Side-chain swaps in an antibody Fv against a Burkholderiaceae DUF7693 domain-containing protein

Target sequence: MSAIQASEIVEVFRQALRGEIAVKVEGDESWDKIYCGDVEFMFGEWRIVVFNDCSEFDYVSSALAPDGREGEFDDWWPGSPVDMLTMEELAAMENLVESLEPEVRA

Starting Fv, with VH and VL each numbered sequentially from its first residue: VH: EVKLEESGGGLVQPGGSMKLSCAASGFLLSHYSIDWVRQSPEKGLEWVAEIRNFTKNHATNYAESVKGRFTISRDDSRSVVYLQMNNLKPEDTGIYYCTGGSGRYWGQGTTLTVSS VL: DIVLTQSPASLAVSLGQRATISCRASESLYDSSINYLNWFQQKAGQPPKFLIYAASKLLSGVPARFSGSGSGTDFSLIIHPVEEDDTAVYFCQQRLTISTTFGGGTKLEIK

Computed backbone of the complex, before any changes:
Amino acid sequence: MSAIQASEIVEVFRQALRGEIAVKVEGDESWDKIYCGDVEFMFGEWRIVVFNDCSEFDYVSSALAPDGREGEFDDWWPGSPVDMLTMEELAAMENLVESLEPEVRA
Amino acid sequence: EVKLEESGGGLVQPGGSMKLSCAASGFLLSHYSIDWVRQSPEKGLEWVAEIRNFTKNHATNYAESVKGRFTISRDDSRSVVYLQMNNLKPEDTGIYYCTGGSGRYWGQGTTLTVSS
Amino acid sequence: DIVLTQSPASLAVSLGQRATISCRASESLYDSSINYLNWFQQKAGQPPKFLIYAASKLLSGVPARFSGSGSGTDFSLIIHPVEEDDTAVYFCQQRLTISTTFGGGTKLEIK
């Protein structure tokens, strides 16, 4: 099984910031309503779980690539995907996820 | 490798001052909040202060027991967090840890003793 | 501040058996589908080690014999089967409020 590299996740974040892929929060609660804990997203076809540390975009807990490869925090740390973002990119990621609302299911 | 290293502890008389340092390496400090947590036999683990990352404008929060006496600050260019402690009391005695990564890493601690 | 009361204060468990450590909060820790209760392990002479967040979710690298349960005000850390390496003090922590607080600790010894 090929390991997901931190750089792949960083590129997914950058694609989202450029508007090239859609980002959706999964589950029932928006980012701003989870005080401290994991929040699951779809970044295009990537499933990425990010730990919300009191509104900080803190670290990637886990990821599932479209091809079925899986990764988790210990596979990347200390070379975390979040550490590879510039300060501007990190602030933009926080603004992006703060704007997302869960989809309403009929 | 990720490392948090506290320094600056020691013996100080009641009413005195001390400044602790927490040096970070192996990760990009600017991206993370850092907390100080202290530990004593009498009170166990006690959260002391936090300083948020740059996206939260380095906002600070303090335990009620230290508010007005302690100041947490950071210098991300030097990868260091500080805890300035003034008007120290015997109940401030303990091992002081800095912690990051939402509690995933802790330094080894530095001991503060406040005694006459 | 939210008070966390752990019981028992100390516990001796035979190798291979089950250890159960309780943490009771003075107010509910449940908000927005999450129980804001963490568990830490502290071995002698070491800083705490993060084990469990959100009451029941294990951090990466934590053995599956550790588990957490509970909701609201009553929580448990369960270690099964207990191994010699599990000798430590265990703390619960609430992160519902900015003024995070810890339980008083439970000392686990393997007899």

All structures and effects on binding described here come from computer prediction, and none from laboratory measurement.

1. The binder bearing VH S30→R is predicted to engage the target about as tightly as the starting design does. In CDR-H1, serine only grazes target M87, whereas the longer arginine rests against it, and VH Y32 gains a hydrogen bond to target S80. These additions bring no clear benefit, so the starting design remains the running best.

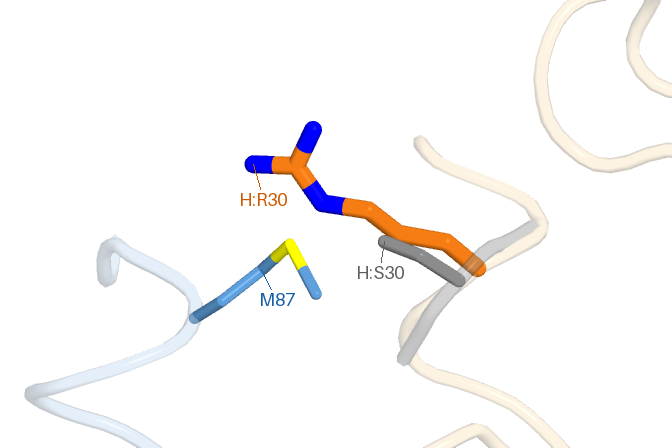
VH S30→R beside target M87, with the old side chain in gray, the new one in orange and target residues in blue. Throughout, dashed lines are the polar contacts of just the one model drawn; the description keeps to bonds found in a majority of the models.

2. Binding-wise, the VH T55→A variant is predicted to be severely impaired. This CDR-H2 threonine lies against L90, A91 and E94 on a target helix and hydrogen-bonds to E94. With alanine, the complex cannot be placed reliably, so its contacts are unknown. Threonine's pairing of a hydroxyl with a methyl group probably suits this partly acidic, partly nonpolar surface, and T55 stays.

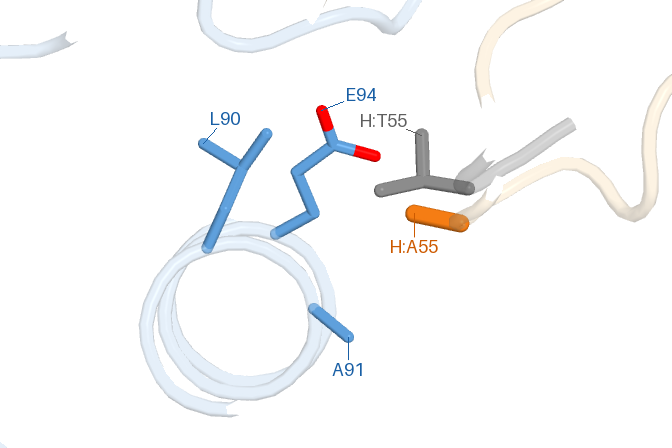
VH T55→A with target L90, A91 and E94.

3. Engagement of the target by the VH R104→A variant wanes in the prediction. The CDR-H3 arginine lies along target Y59 and F73 and hydrogen-bonds to Y59, while alanine makes no lasting contact. It is probably too short to reach these aromatic rings, and the swap is dropped.

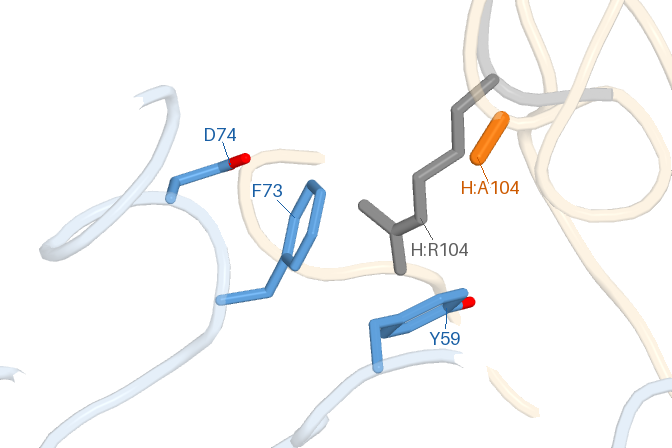
VH R104→A with target Y59, F73 and D74.

4. The binder bearing VL L96→Y is expected to engage the target less tightly than the running best does. Leucine in CDR-L3 just brushes target Y35, and the larger tyrosine finds no consistent partner. Elsewhere, VH Y105 gains contact with target F73, but VH T55 loses contact with target L90. The ring may shift how the Fv sits without adding any grip of its own, and L96 is retained.

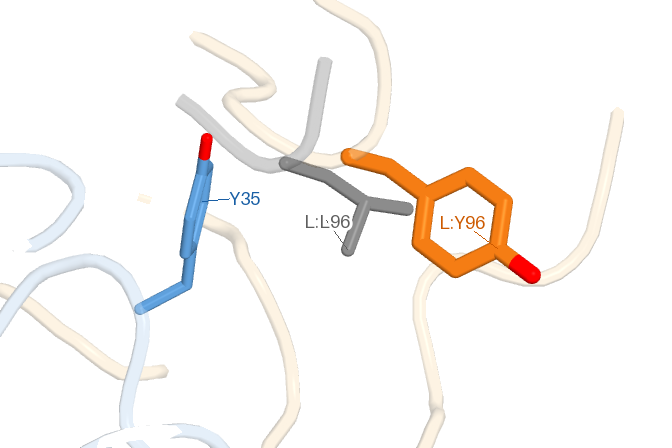
VL L96→Y beside target Y35.

5. Binding-wise, the VH F54→G variant is essentially unchanged in the model. The CDR-H2 phenylalanine covers target M87 and L90, whereas glycine only skims M87. Removing a hydrophobic contact would normally carry a cost, and the contacts do not explain why none shows. The running best keeps F54.

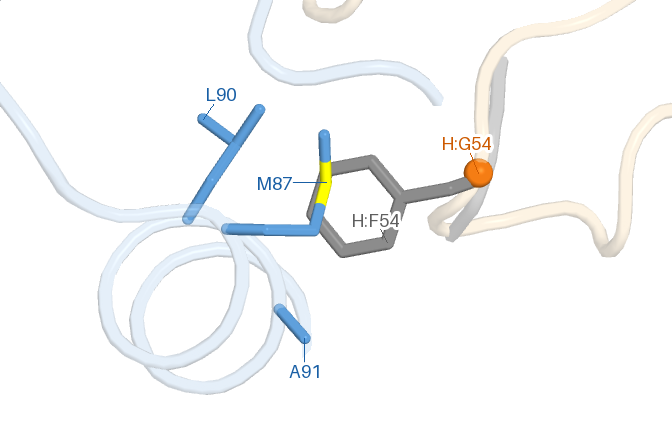
VH F54→G with target M87, L90 and A91.

6. Predicted engagement by the VH L28→Q variant intensifies. Leucine in CDR-H1 hardly meets target D83. Glutamine settles against it and hydrogen-bonds to the backbone of target D83 and L85, while its own backbone also bonds to D83. VH R104 gains a salt bridge to target D74, although VH H31 loses contact with target V82 and VH Y32 lets go of D83. An amide plausibly suits this acidic side chain and accessible backbone better than a hydrocarbon does. The design with Q28 becomes the running best.

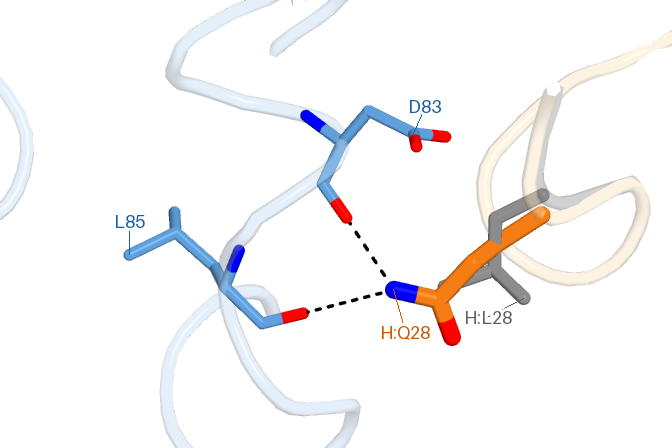
VH L28→Q with target D83 and L85.

7. The binder bearing VH N53→T is predicted to hold the target less tightly than the running best does. The CDR-H2 asparagine sits against target E56 and hydrogen-bonds to it through its backbone. Threonine preserves both interactions and adds a side-chain bond to E56, while VL S33 loses a hydrogen bond to target E29. The local contacts do not account for the decline, which shows that an extra hydrogen bond is no guarantee of a better design. N53 stays.

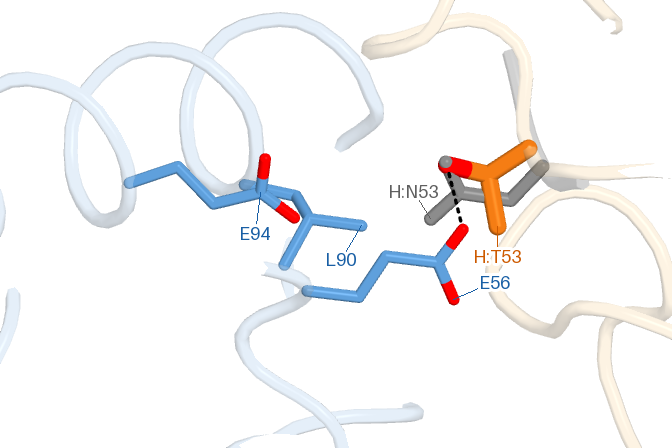
VH N53→T with target E56, L90 and E94.

8. Binding-wise, the VH R52→V variant is computed to be impaired. This CDR-H2 arginine forms a salt bridge with target E56, lies against C54 and E56, and hydrogen-bonds to the backbone of D53 and C54. Short, uncharged valine keeps none of this. VH K56 also loses its backbone partner at target S55 and its contact with E56, and VL S33 loses its bond to target E29. Gains by VH S30 at target M87 and VH H31 at target V82 do not compensate. This acidic site appears to need a long, positive hydrogen-bond donor, so R52 remains.

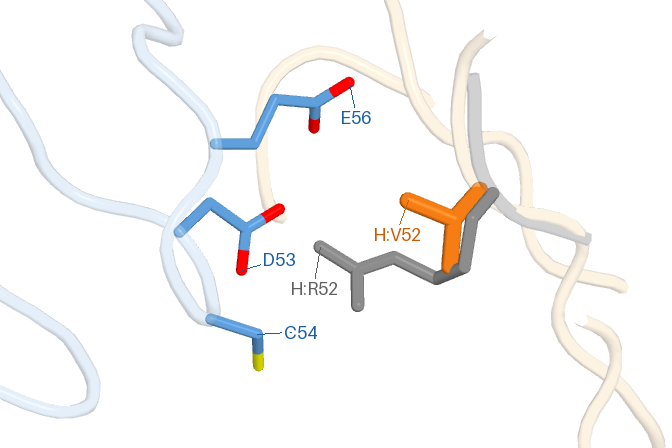
VH R52→V with target D53, C54 and E56.

9. Engagement by the VH N53→H variant wanes in the model. Histidine still touches target E56 and adds a hydrogen bond to target E94, but the backbone bonds to E56 from both VH position 53 and VH S33 disappear. Since threonine also fares worse, asparagine's particular shape may best support the loop around E56, and it is kept.

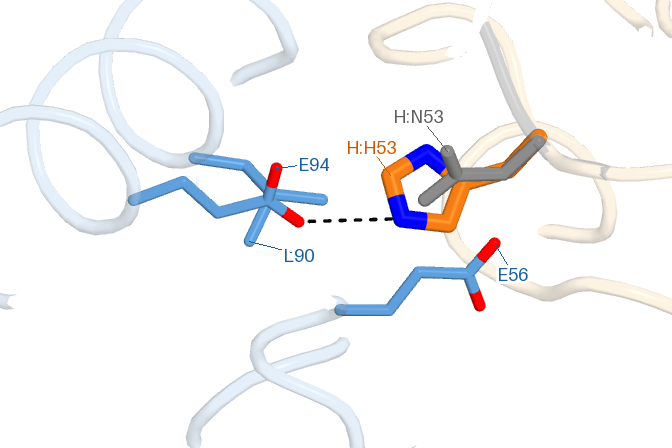
VH N53→H with target E56, L90 and E94.

10. The binder bearing VH Y32→H is predicted to engage the target more tightly than the running best does. At this stage the CDR-H1 tyrosine simply leans on target D58. Histidine keeps that contact and hydrogen-bonds to both D58 and D83. VH H31 regains target V82, while VH Q28 gives up its bond to the D83 backbone. The compact ring, with a nitrogen on each side, seems well suited to bridging these aspartates. H32 joins Q28 in the running best.

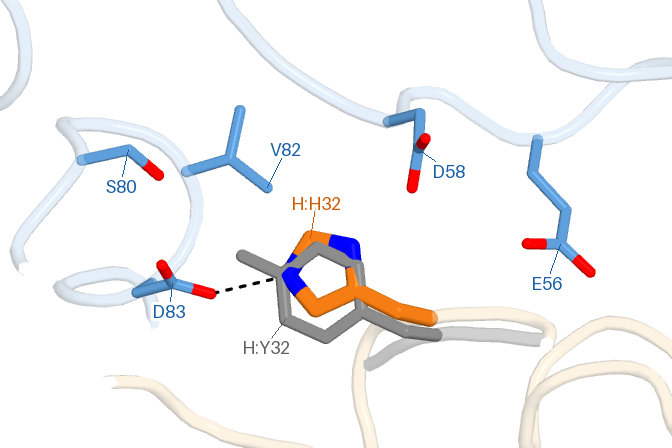
VH Y32→H with target E56, D58, S80, V82 and D83.

11. Binding-wise, the VH H32→A variant is expected to be greatly impaired. Alanine loses the hydrogen bonds to target D58 and D83 and holds no stable contact. VH H31 parts from target V82, and VH S33 loses its backbone bond to target E56. VH Q28 recovers its bond to the D83 backbone and VL R95 meets target C36, but these fall far short of making up the loss. Position 32 apparently needs both reach and polarity, so histidine stays.

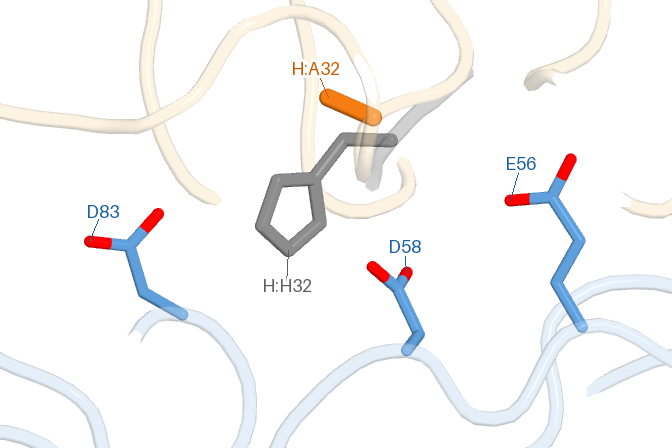
VH H32→A with target E56, D58 and D83.

12. Modelled engagement by the VH R104→M variant wanes. In this comparison, arginine and methionine both rest against target Y59 and F73, so the contacts alone do not explain the difference. Methionine supplies length but no charge, which may matter with target D74 nearby. R104 is retained.

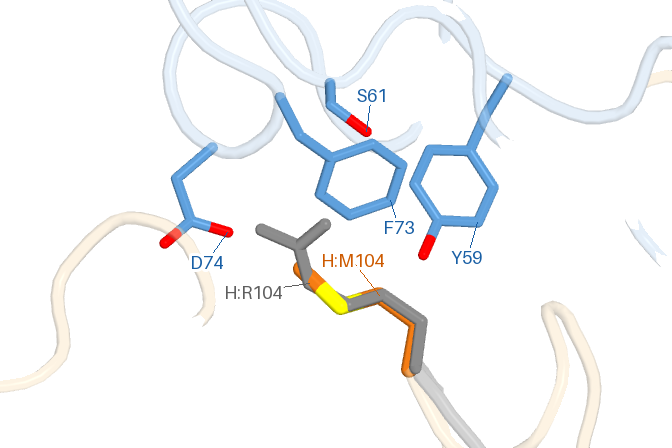
VH R104→M with target Y59, S61, F73 and D74.

13. The binder bearing VH Q28→F is predicted to engage the target less tightly than the running best does. Both residues lie against target D83, and no other contact changes here. The likely reason is chemical: phenylalanine, like the original leucine, offers a nonpolar surface to a carboxylate that prefers polar company. Q28 stays.

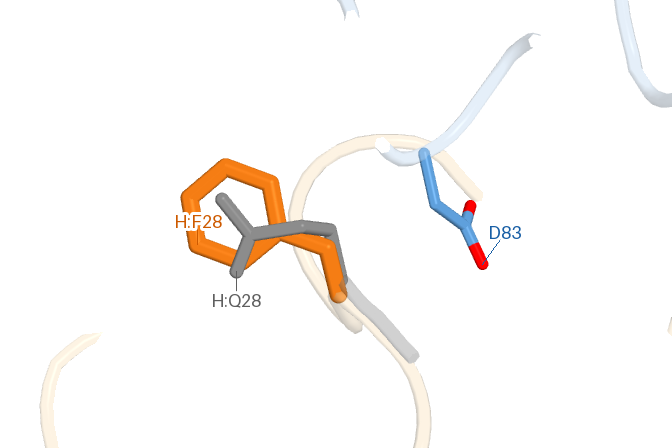
VH Q28→F beside target D83.

14. Binding-wise, the VH G101→I variant is predicted to be improved. Glycine in CDR-H3 has only glancing contact with target F51, D53, D58 and Y59, whereas isoleucine nestles against Y59, F73 and W77. Around it, VH S102 gains a hydrogen bond to target D58, VH R104 bonds to Y59 again, and VH Y105 meets F73. VL Y53 and VL S60 lose contact with target G37 and E72, respectively. The branched hydrocarbon probably fills an aromatic hollow that glycine leaves empty. I101 is carried forward with Q28 and H32.

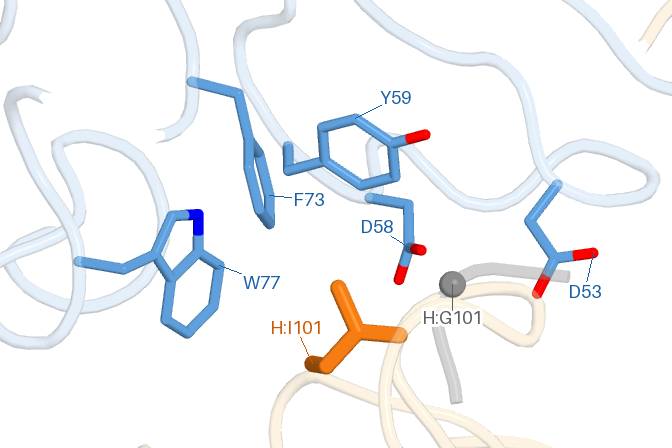
VH G101→I with target D53, D58, Y59, F73 and W77.

15. Engagement by the VH I101→T variant is computed to wane. Threonine keeps contact with target Y59 but no longer reaches F73 or W77. It is branched like isoleucine, but smaller and more polar, so it probably fills the hollow less well. The swap is discarded.

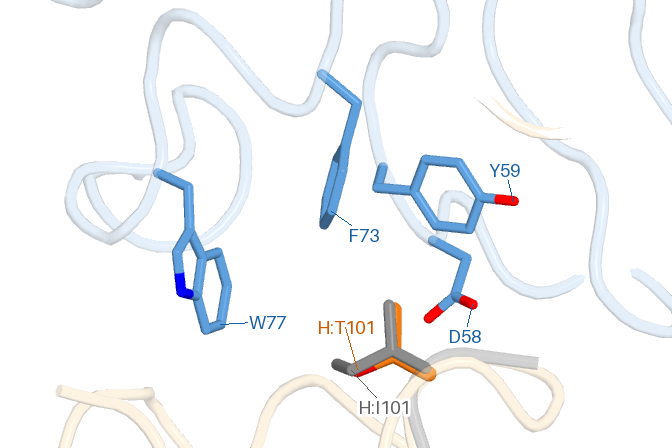
VH I101→T with target D58, Y59, F73 and W77.

16. The binder bearing VH I101→H is expected to engage the target less tightly than the running best does. Histidine touches target Y59 and F73 but misses W77, and VH S102 loses its bond to target D58. Bulk alone seems insufficient, since this flat, polar ring does not reproduce isoleucine's fit. I101 stays.

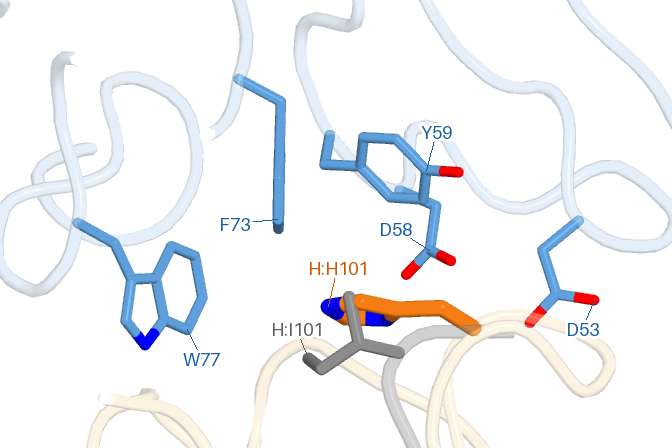
VH I101→H with target D53, D58, Y59, F73 and W77.

17. Binding-wise, the VH R104→Y variant is impaired in the prediction. Tyrosine keeps contact with target F73 and hydrogen-bonds to D74, but gives up arginine's contact and hydrogen bond with Y59. Together with alanine and methionine, this suggests that the site rewards arginine's combination of reach, hydrogen bonding and charge. R104 remains.

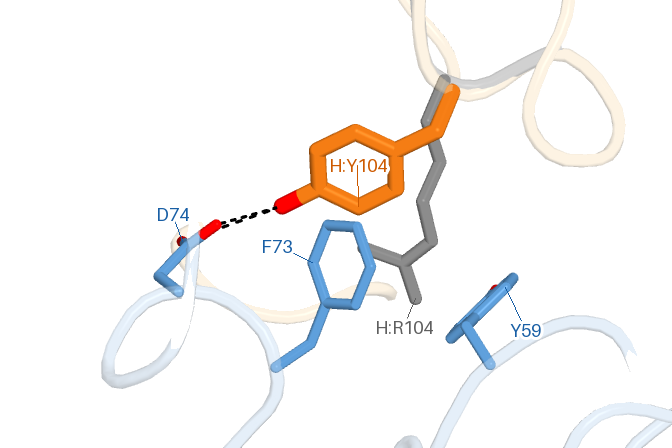
VH R104→Y with target Y59, F73 and D74.

18. Predicted engagement by the VH G26→L variant persists more or less unchanged. Glycine in CDR-H1 skirts target W77 and P78, and leucine only grazes P78, while VH H32 adds a hydrogen bond to the backbone of target D58. The larger side chain seems to find nothing to fill at this edge of the interface, so G26 is kept.

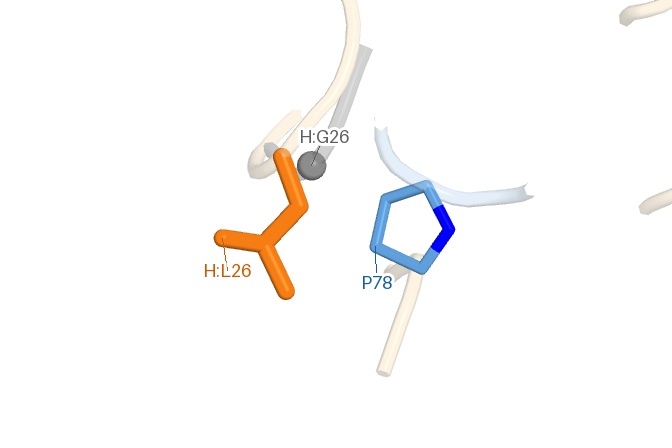
VH G26→L beside target P78.

The best design overall carries VH L28→Q, Y32→H and G101→I, with VL unaltered. Its interface is modelled with confidence, and it is predicted to bind far better than the starting design.

Final Fv: VH: EVKLEESGGGLVQPGGSMKLSCAASGFQLSHHSIDWVRQSPEKGLEWVAEIRNFTKNHATNYAESVKGRFTISRDDSRSVVYLQMNNLKPEDTGIYYCTGISGRYWGQGTTLTVSS VL: DIVLTQSPASLAVSLGQRATISCRASESLYDSSINYLNWFQQKAGQPPKFLIYAASKLLSGVPARFSGSGSGTDFSLIIHPVEEDDTAVYFCQQRLTISTTFGGGTKLEIK

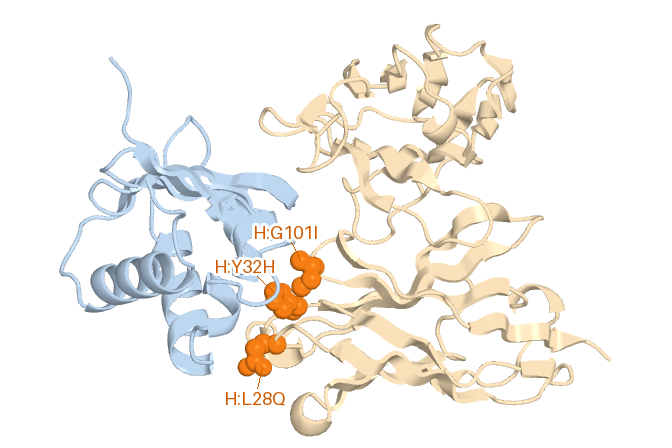
The whole final complex, with the target in pale blue, the binder in pale orange and the side chains that differ from the start as orange spheres.

Against this target, the predictions favor polar side chains facing its acidic residues and a nonpolar one among its aromatic rings. On the acidic side, that means glutamine at VH 28 beside target D83, histidine at VH 32 between D58 and D83, and arginine at VH 52 with asparagine at VH 53 around E56. Threonine at VH 55 suits the helix bearing target L90, A91 and E94. On the aromatic side, isoleucine at VH 101 fits against target Y59, F73 and W77, with arginine alongside at VH 104. The final model also has salt bridges from VH K56 to target E94 and E98 and from VL R95 to target D53, though no swap tests them.

The predictions most strongly disfavor alanine at VH 32 or 55. They also argue against nonpolar residues at VH 28, trading away the arginines at VH 52 and 104 or the asparagine at VH 53, small or polar residues at VH 101, and tyrosine at VL 96. The swaps tried at VH 26, 30 and 54 make little predicted difference.